Substitutions in a minibinder designed against a Eubacteriales NAD(+) diphosphatase

The starting design was a 91-residue, four-helix minibinder modelled against NAD(+) diphosphatase from Eubacteriales, with its fourth helix supplying most of the interface. All structures and binding effects described here were computed, and only experiments could confirm them.

Target sequence: MIQDIFPHVFHNEFHERSSLPGDLVTVLAGGKTYLTPSGTFPTAAEVKALGVEEGDLVYLFEIDQTAFFLLRTIPDAVKAALAERGTGVFRNMKPTYLALAGATALHLSAWYRSNRFCGCCGGAMERDKVERAMRCPSCGQIVYPRINPAVLAAVRHRDKLLLTHYANRPNATRYALVAGFTEIGETLEDTVRREVMEEVHLPIKNIRYHGSQPWGFAGNIMVGFWADLDSEDETVILDRSELDEGVWLSREEIPVEENPASLTHTMIQLFRQGKDPQ

Starting binder sequence: DDIERQIELYRRLTRLLIDFHEEAFERGVDEDEARRFIRRFKRLAREFGADGLDDAIDNFFFGVDDQDLLFLLMYLRRRYRPIRRERRRRR

The predicted pose of the binder on its target:
């Protein structure tokens, strides 16, 4: 997963500091990023040589001793000197800590963009000096980064796993787990139970946490759970107008995937390998 | 009527996402193909009432990760649930 950056250290403590020449800059606008010709983040020195001022850089976080900054107002000289890429490129950047940095920068960039004005009074918001927050100087409202929780449900019965795939696909070779967003007032376990019931009409028990994965590309955190079927009837019931189908697969029927990047496929492969909870 | 139209829009959006993702995964797509996909998807999403997906779809560009597809499908399903519930009440 992109969060597996050992031996590198993610320093997410908020503080503002001036850029150093070797610090890195995430240049983001409109689903695009601007990278060096070699495919990595430009340095603060490089973007300043192209006319970027210190005041245009927004401090984000550090990895080891390197700070990452956000640049959203992109001069023409920067666009001309750098390679324009879709932000999807971050998923596969190497070393892996650059993928984490890109995803986290996307999350923060979207949050800053959506909180320019106060939701209480309509006044212009300012970045807070003490915390990672937006502050309204007119009415005192404070807004923190938003993280939308979603759950994954790995439902087991005997030696089978409940998977989903897209209906009416003659060559369906990719599977997913039941997943859904939390609703206001639910525990995450409540969400798992509700989502499984809504998607496949199955009762479950023994809901237990596996792990989580921040997914800054969409402003989410995915939270994985194991569960067991609480019925002798394995029958999956879907709304026939849906494109998704639920199927039970044995460990041998599950396709092998080496080095899965997502929590979804990590859990599927753990089940296939017999590494699911006892 | 409106319910059946919205169901058809949901089916079209879901199909569009899945088809594009499979094509991008198996053989890659160029930037012009991806831009055309994003424009078409956003137009249909507005008709479906899911126009809040702009950031998610912009970050899906070159969607080689099945987890991004899952999130986009979850966003669409969230909008679809009240439509499905209304259809069931009519039977």
């Amino acid at each position: 997963m992109i969060q597996d950056i050992f031996p590198h250290v993610f320093h997410n403590e908020f503080h503002e500091r001036s850029s150093l020449p070797g610090d890195l800059v995430t240049v983001l606008a409109g689903g695009k990023t601007y990278l060096t010709p070699s495919g990595t983040f430009p340095t603060a020195a490089e973007v300043k040589a192209l006319g970027v001022e210190e005041g245009d850089l927004v401090y984000l976080f550090e990895i080891d001793q390197t700070a990452f900054f956000l640049l959203r107002t992109i001069p023409d000289a920067v666009k001309a000197a750098l390679a324009e890429r879709g932000t999807g490129v971050f998923r596969n950047m190497k070393p892996t800590y650059l993928a984490l940095a890109g995803a986290t920068a996307l999350h923060l960039s979207a949050w800053y963009r959506s909180n320019r004005f106060c939701g209480c009074c309509g006044g212009a918001m300012e970045r807070d000096k003490v915390e990672r927050a937006m502050r309204c100087p007119s009415c005192g409202q404070i807004v923190y980064p938003r993280i939308n929780p979603a759950v994954l449900a790995a439902v087991r019965h005997r030696d089978k796993l409940l998977l989903t795939h897209y209906a009416n696909r003659p060559n369906a070779t990719r599977y997913a787990l039941v997943a859904g967003f939390t609703e206001i007032g639910e525990t995450l376990e409540d969400t798992v139970r509700r989502e499984v019931m809504e998607e496949v009409h199955l009762p479950i028990k023994n809901i237990r946490y596996h792990g989580s994965q921040p997914w800054g590309f969409a402003g989410n955190i995915m939270v994985g759970f194991w569960a067991d079927l609480d019925s002798e009837d394995e029958t999956v019931i879907l709304d026939r107008s849906e494109l998704d189908e639920g199927v039970w697969l044995s460990r041998e029927e599950i396709p092998v995937e080496e080095n899965p990047a997502s929590l979804t496929h990590t859990m599927i492969q753990l089940f296939r390998q017999g590494k699911d909870p006892q | 009527d409106d319910i059946e139209r919205q169901i058809e829009l949901y089916r079209r959006l879901t199909r569009l996402l899945i088809d594009f993702h499979e094509e991008a995964f198996e053989r890659g797509v160029d930037e012009d193909e991806a831009r055309r996909f994003i424009r078409r998807f956003k137009r249909l999403a507005r008709e479906f009432g899911a126009d809040g997906l702009d950031d998610a779809i912009d970050n899906f560009f070159f969607g080689v990760d099945d987890q991004d597809l899952l999130f986009l499908l979850m966003y669409l399903r969230r909008r679809y649930r009240p439509i499905r519930r209304e259809r069931r009440r009519r039977r």

Binder helix 4 ran from target Trp215, across Ala179, Gly180 and Phe181, to an acidic patch around Glu195 and Glu199. Helix 1 lay against target Tyr166 and Arg169, helix 2 approached target Lys32, and helix 3 met target Thr87, Arg113 and Phe217. Each variant was made from, and compared with, the running best, initially this design.

The first substitution, D55Y, replaced a helix 3 aspartate that formed a salt bridge with target Arg113. The variant scored far below the starting design and was dropped. The model could not place it reliably on the target, perhaps because a bulky, neutral ring cannot stand in for a carboxylate paired with arginine.

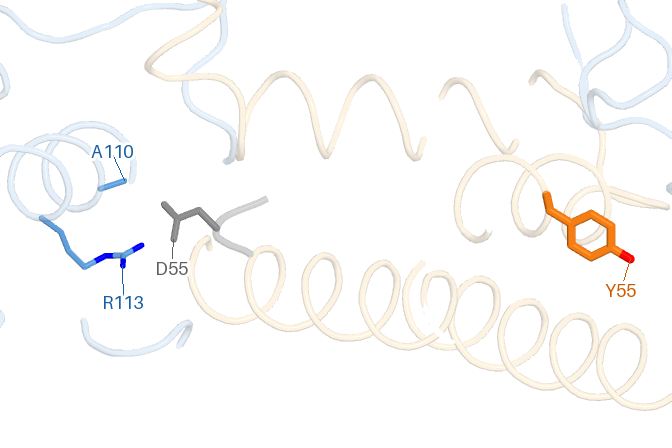
D55Y overlaid on the earlier pose, with the old side chain in gray, the new one in orange and target Ala110 and Arg113 in blue. Dashes in these pictures mark polar contacts in a single prediction; the text counts only contacts that most of the models share.

In helix 4, M74Q changed a methionine that rested on target Ala179, Gly180 and Phe181. This was expected to hurt binding severely, and no dependable binding mode emerged. Glutamine is close to methionine in size, so the likely cost was burying a polar amide against a largely nonpolar surface.

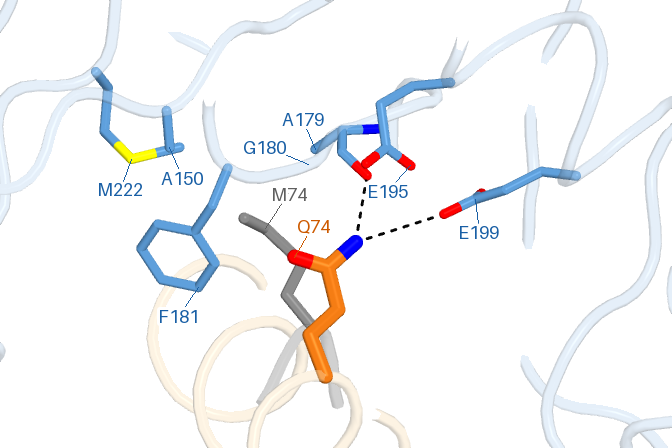
M74Q among target residues including Ala179, Gly180, Phe181 and Met222.

E22R reversed the charge of a helix 1 glutamate that lay against target Arg169 and formed a salt bridge with it. By the model, the variant was much less likely to bind. Its position on the target was uncertain, plausibly because an attractive pair had become two arginines repelling each other.

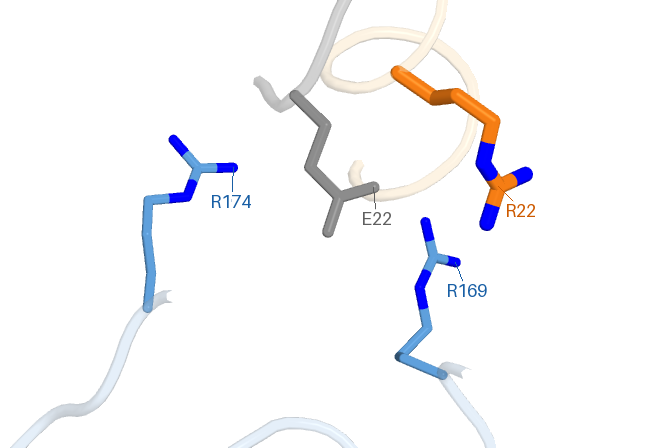
E22R superimposed on the earlier pose, near target Arg169 and Arg174.

D65F altered the loop before helix 4, where the binder's aspartate touched target Trp215. It scored below the running best, still the starting design. The phenylalanine lay against target Arg91 instead, and this basic neighbour probably suited a small acidic residue better than an aromatic ring.

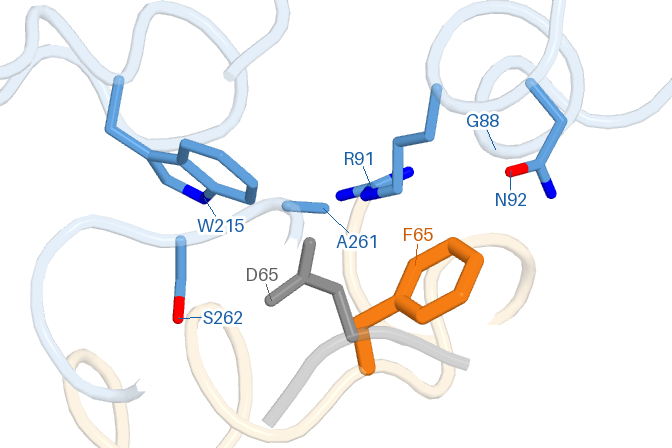
D65F with nearby target residues, including Arg91 and Trp215.

The next variant combined N59H and R77K. Binder Asn59, in helix 3, hydrogen-bonded to target Thr87, made backbone-mediated bonds with Arg91 and Phe217, and touched Leu106. Binder Arg77, in helix 4, bonded to the backbone of target Ala179 and paired with Glu195 and Glu199. The variant was expected to be a far weaker binder and could not be positioned with confidence. Histidine may have been too large, or lysine unable to reproduce arginine's spread of hydrogen bonds, but their effects could not be separated.

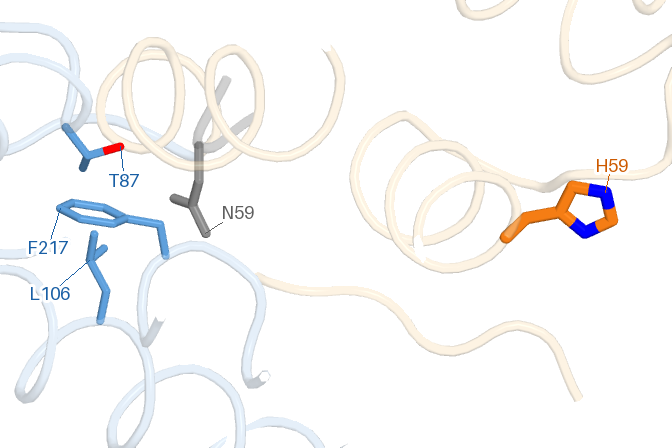
N59H overlaid on the earlier pose, with target Thr87, Leu106 and Phe217.

D68T replaced an aspartate early in helix 4 that formed a salt bridge with target Arg91 and both touched and hydrogen-bonded to Trp215. The substitution was expected to help, and this variant became the running best. Binder Thr68 kept the hydrogen bond without the salt bridge. Elsewhere, binder Tyr10 and Arg11 reached target Leu243, and binder Ala56 met target Ala218. A neutral hydroxyl may be easier to bury beside tryptophan than a carboxylate, particularly as binder Asp65 now paired with target Arg91.

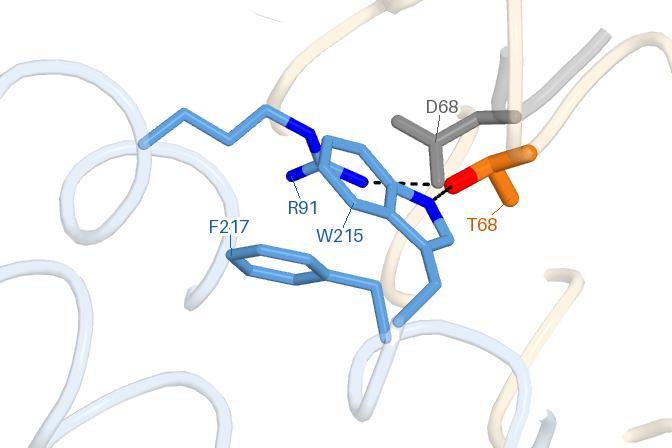
D68T beside target Arg91, Trp215 and Phe217.

On that background, D65Q changed the loop aspartate, which touched target Trp215 as well as pairing with Arg91. The variant scored far below the running best, with no trustworthy placement. As with phenylalanine at this position, loss of the negative charge near target Arg91 was a reasonable explanation.

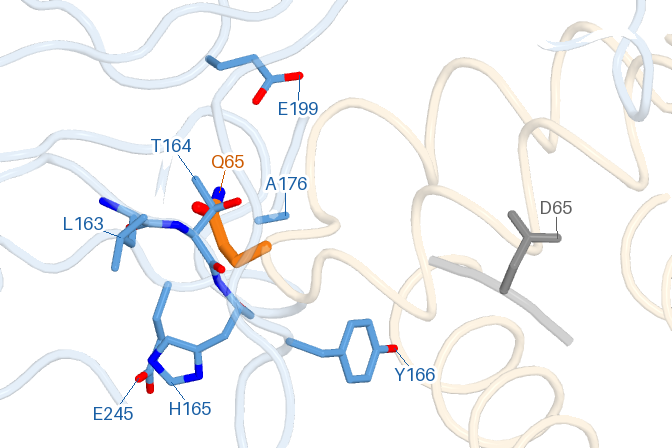
D65Q superimposed on the earlier pose, with target residues including Tyr166, Ala176 and Glu199.

T14S, E22D and F71I were made together. In helix 1, binder Thr14 touched target Tyr166 and binder Glu22 paired with target Arg169; in helix 4, binder Phe71 sat against target Phe181, Ala218 and Asn220. The model rated this variant more likely to bind, and all three substitutions were carried forward. Ser14 only grazed target Leu243, Asp22 preserved the salt bridge, and Ile71 nestled among target Trp215, Ala218, Asn220 and Met222. Binder Gln67 gained contact with target Met222, while binder Tyr10 and Arg11 left target Leu243. The branched isoleucine may have fitted its hollow better, though no substitution was tested alone.

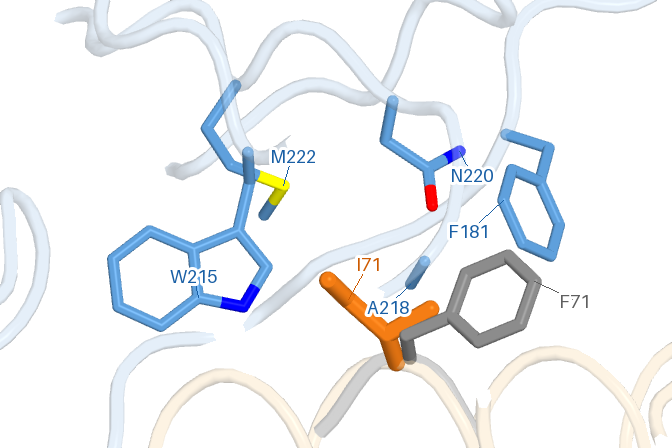
F71I among target Phe181, Trp215, Ala218, Asn220 and Met222.

L73W enlarged a helix 4 leucine that leaned on target Tyr166. The result was expected to be a weaker binder and was not kept. Tryptophan retained that contact and also reached target Leu243 and Asp244, so the contacts alone did not explain the decline. The large ring may have crowded the site.

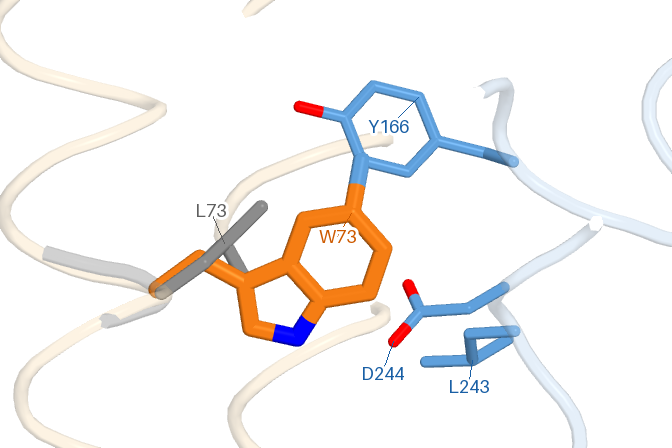
L73W beside target Tyr166, Leu243 and Asp244.

I18Q and Q67I came as a pair. Binder Ile18, in helix 1, lay against target Tyr166 and Arg169. Binder Gln67, in helix 4, hydrogen-bonded to target Gln213, Thr264 and the backbone of Leu263 and Thr264, while touching Trp215, Met222 and Ser262. Together they were expected to hurt greatly, and the model found no convincing arrangement of the complex. Isoleucine cannot make glutamine's side-chain hydrogen bonds, and glutamine is a poorer nonpolar partner for tyrosine, so either change could have been responsible.

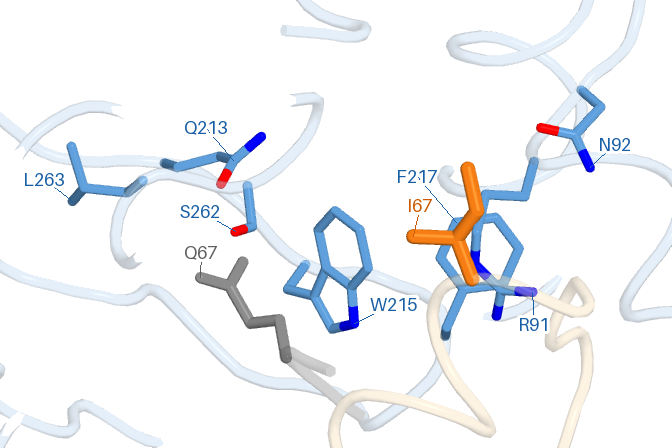
Q67I overlaid on the earlier pose, with target residues including Gln213, Trp215, Ser262 and Leu263.

R15D and V64P changed a helix 1 arginine that only brushed target Arg169 and Leu243, and a loop valine in marginal contact with target Arg91. The variant scored above the running best and replaced it. Asp15 formed a salt bridge with target Arg169, and the backbone of Pro64 hydrogen-bonded to target Arg91. Binder Asp22 gained a hydrogen bond to target Asn171, while binder Asn59 lost its packing against target Phe217. Better charge matching, a stiffer loop or both could account for the gain.

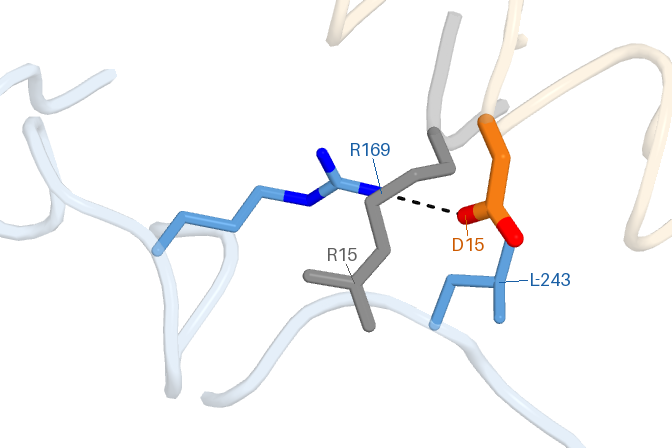
R15D near target Arg169 and Leu243.

R35E was then combined with N59D. Binder Arg35, in helix 2, sat near the similarly charged target Lys32, while binder Asn59 touched target Leu106 and bonded to Thr87 and the Phe217 backbone. By the model, this variant was less likely to bind. Glu35 found no consistent partner. Asp59 kept the bond to target Thr87 and paired with Arg91, but the Phe217 backbone bond disappeared, as did the bond from binder Pro64 to target Arg91. Aspartate lacks asparagine's hydrogen-bond donor, which may have mattered more than the added salt bridge, although R35E could also have contributed.

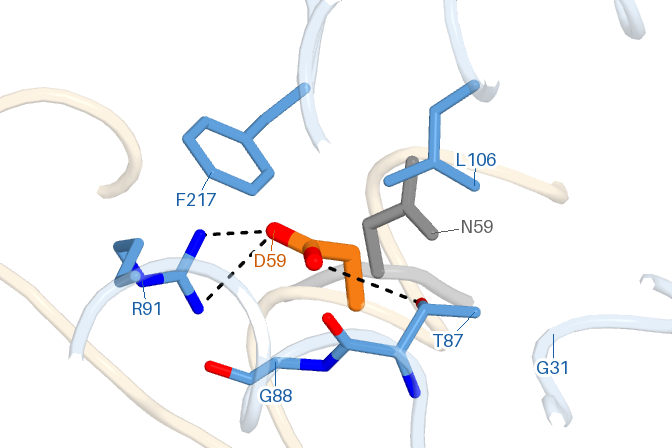
N59D among target residues including Thr87, Arg91, Leu106 and Phe217.

T68N, L73Y and R84K all fell in helix 4. Binder Thr68 bonded to target Trp215, binder Leu73 touched target Tyr166, and binder Arg84 paired with target Asp239 and Glu242 while bonding to Ser241. The combination scored below the running best. Asn68 kept its hydrogen bond, Tyr73 extended to target Leu243 and Asp244, and Lys84 retained both salt bridges but lost target Ser241. Binder Asp22 and Ala56 parted from target Asn171 and Ala218, respectively. The resemblance to L73W suggested that an aromatic ring was unwelcome there, without clearing the other substitutions.

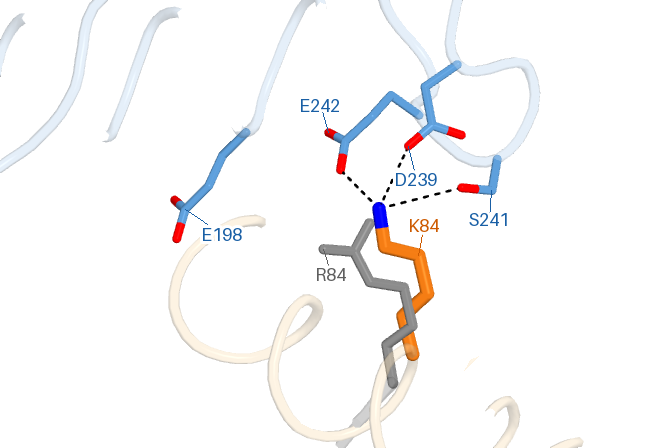
R84K near target Glu198, Asp239, Ser241 and Glu242.

D1G and M74L altered the binder's first residue, which had no regular target contact, and the methionine lying on target Ala179, Gly180 and Phe181. The variant scored about level with the running best and was not adopted. Gly1 remained free, and Leu74 covered the same target residues. Taken with M74Q, this suggested that nonpolar character mattered more than exact shape at this position.

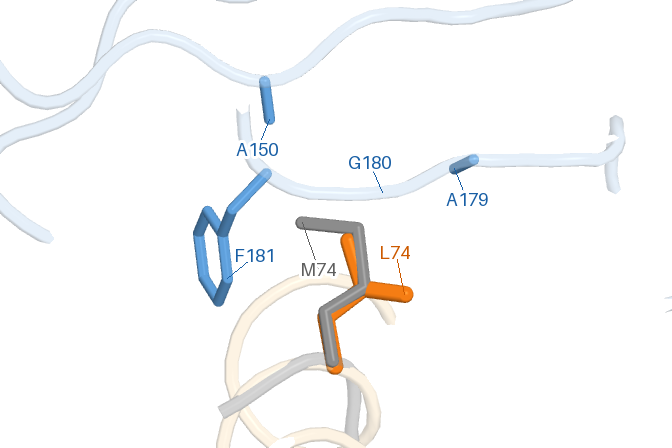
M74L against target Ala150, Ala179, Gly180 and Phe181.

I7Y replaced a helix 1 isoleucine that made no lasting contact with the target. It was expected neither to help nor to hurt, and the running best stood. Tyr7 hydrogen-bonded to target Glu242 and binder Asp66 to target Ser262, but binder Asp22 and Tyr80 lost bonds to target Asn171 and Ser241, respectively. These gains and losses may have cancelled.

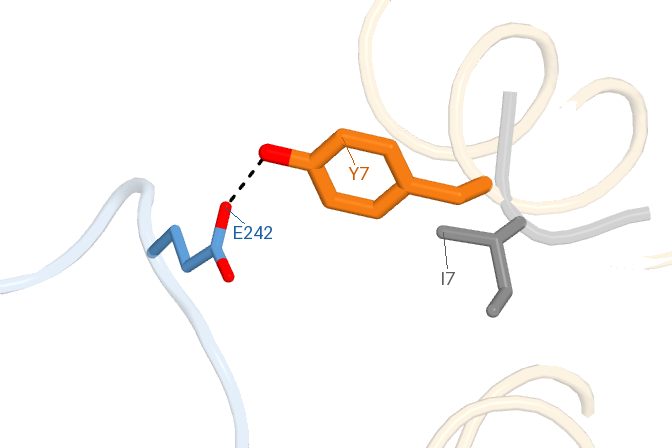
I7Y beside target Glu242.

I7Y also appeared with L16I and E31S. Like Ile7, binder Leu16 in helix 1 had no consistent target partner, whereas binder Glu31 in helix 2 paired with target Lys32 close to the acidic Glu84. The model found the variant about as likely to bind as the running best, which was retained. Tyr7 now touched target Ser241, Ile16 stayed out of the interface, and Ser31 scarcely reached target Lys32 and Glu84. Removing the glutamate may have taken away an attraction and a repulsion together.

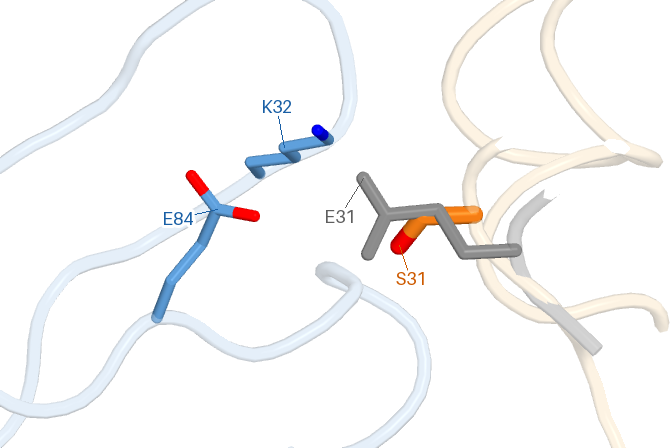
E31S near target Lys32 and Glu84.

H21Q and R84E changed a helix 1 histidine resting on target Arg174 and the helix 4 arginine that engaged target Asp239, Ser241 and Glu242. The variant was expected to be a comparable binder and was not carried forward. Gln21 only skimmed target Arg174, while Glu84 touched target Ser241 without either salt bridge. Those ion pairs, near the end of the helix, may have been too exposed to solvent to contribute much.

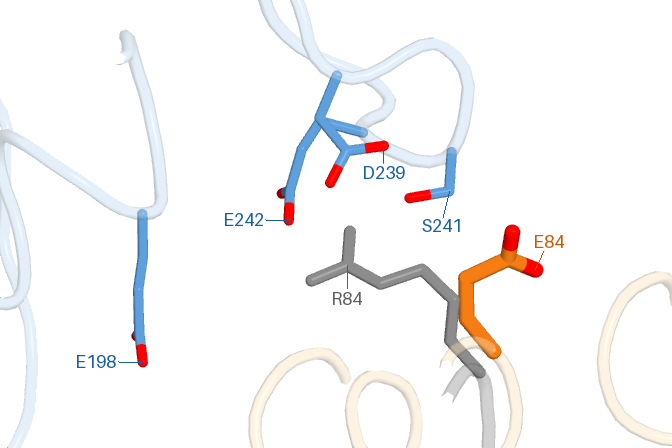
R84E with target Glu198, Asp239, Ser241 and Glu242.

The best design overall carried T14S, R15D, E22D, V64P, D68T and F71I. It scored far above the starting design, and its interface was predicted with confidence.

Final binder sequence: DDIERQIELYRRLSDLLIDFHDEAFERGVDEDEARRFIRRFKRLAREFGADGLDDAIDNFFFGPDDQTLLILLMYLRRRYRPIRRERRRRR

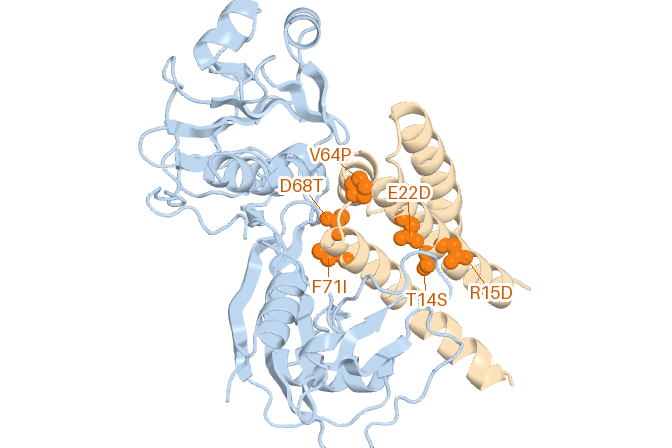
The final complex, with the target in pale blue, the binder in pale orange and side chains that differ from the start as orange spheres.

For this target, the predictions favored an interface carried by helix 4, with moderately sized nonpolar side chains at its centre. These were methionine or leucine at binder position 74 over target Ala179 to Phe181, leucine at 73 against target Tyr166, and isoleucine at 71 beside target Trp215 and Met222, the last supported only in combination. Threonine was preferred to aspartate at binder position 68, next to target Trp215. The hydrogen-bonding binder residues Asn59, Gln67 and Arg77 appeared worth keeping, although each was changed only alongside another residue.

Around this centre, the predictions favored acidic side chains facing the target's arginines: binder Asp55 for Arg113, binder Asp65 for Arg91, and acids at binder positions 15 and 22 near Arg169, with the benefit of Asp15 inseparable from that of the loop's Pro64. Binder positions 1, 7, 16, 21, 31 and 84 seemed tolerant. The changes to avoid, by the model, were removing or reversing the charges at binder positions 22, 55 and 65, placing a polar amide at 74, and putting a large aromatic ring at 73, even when it added contacts.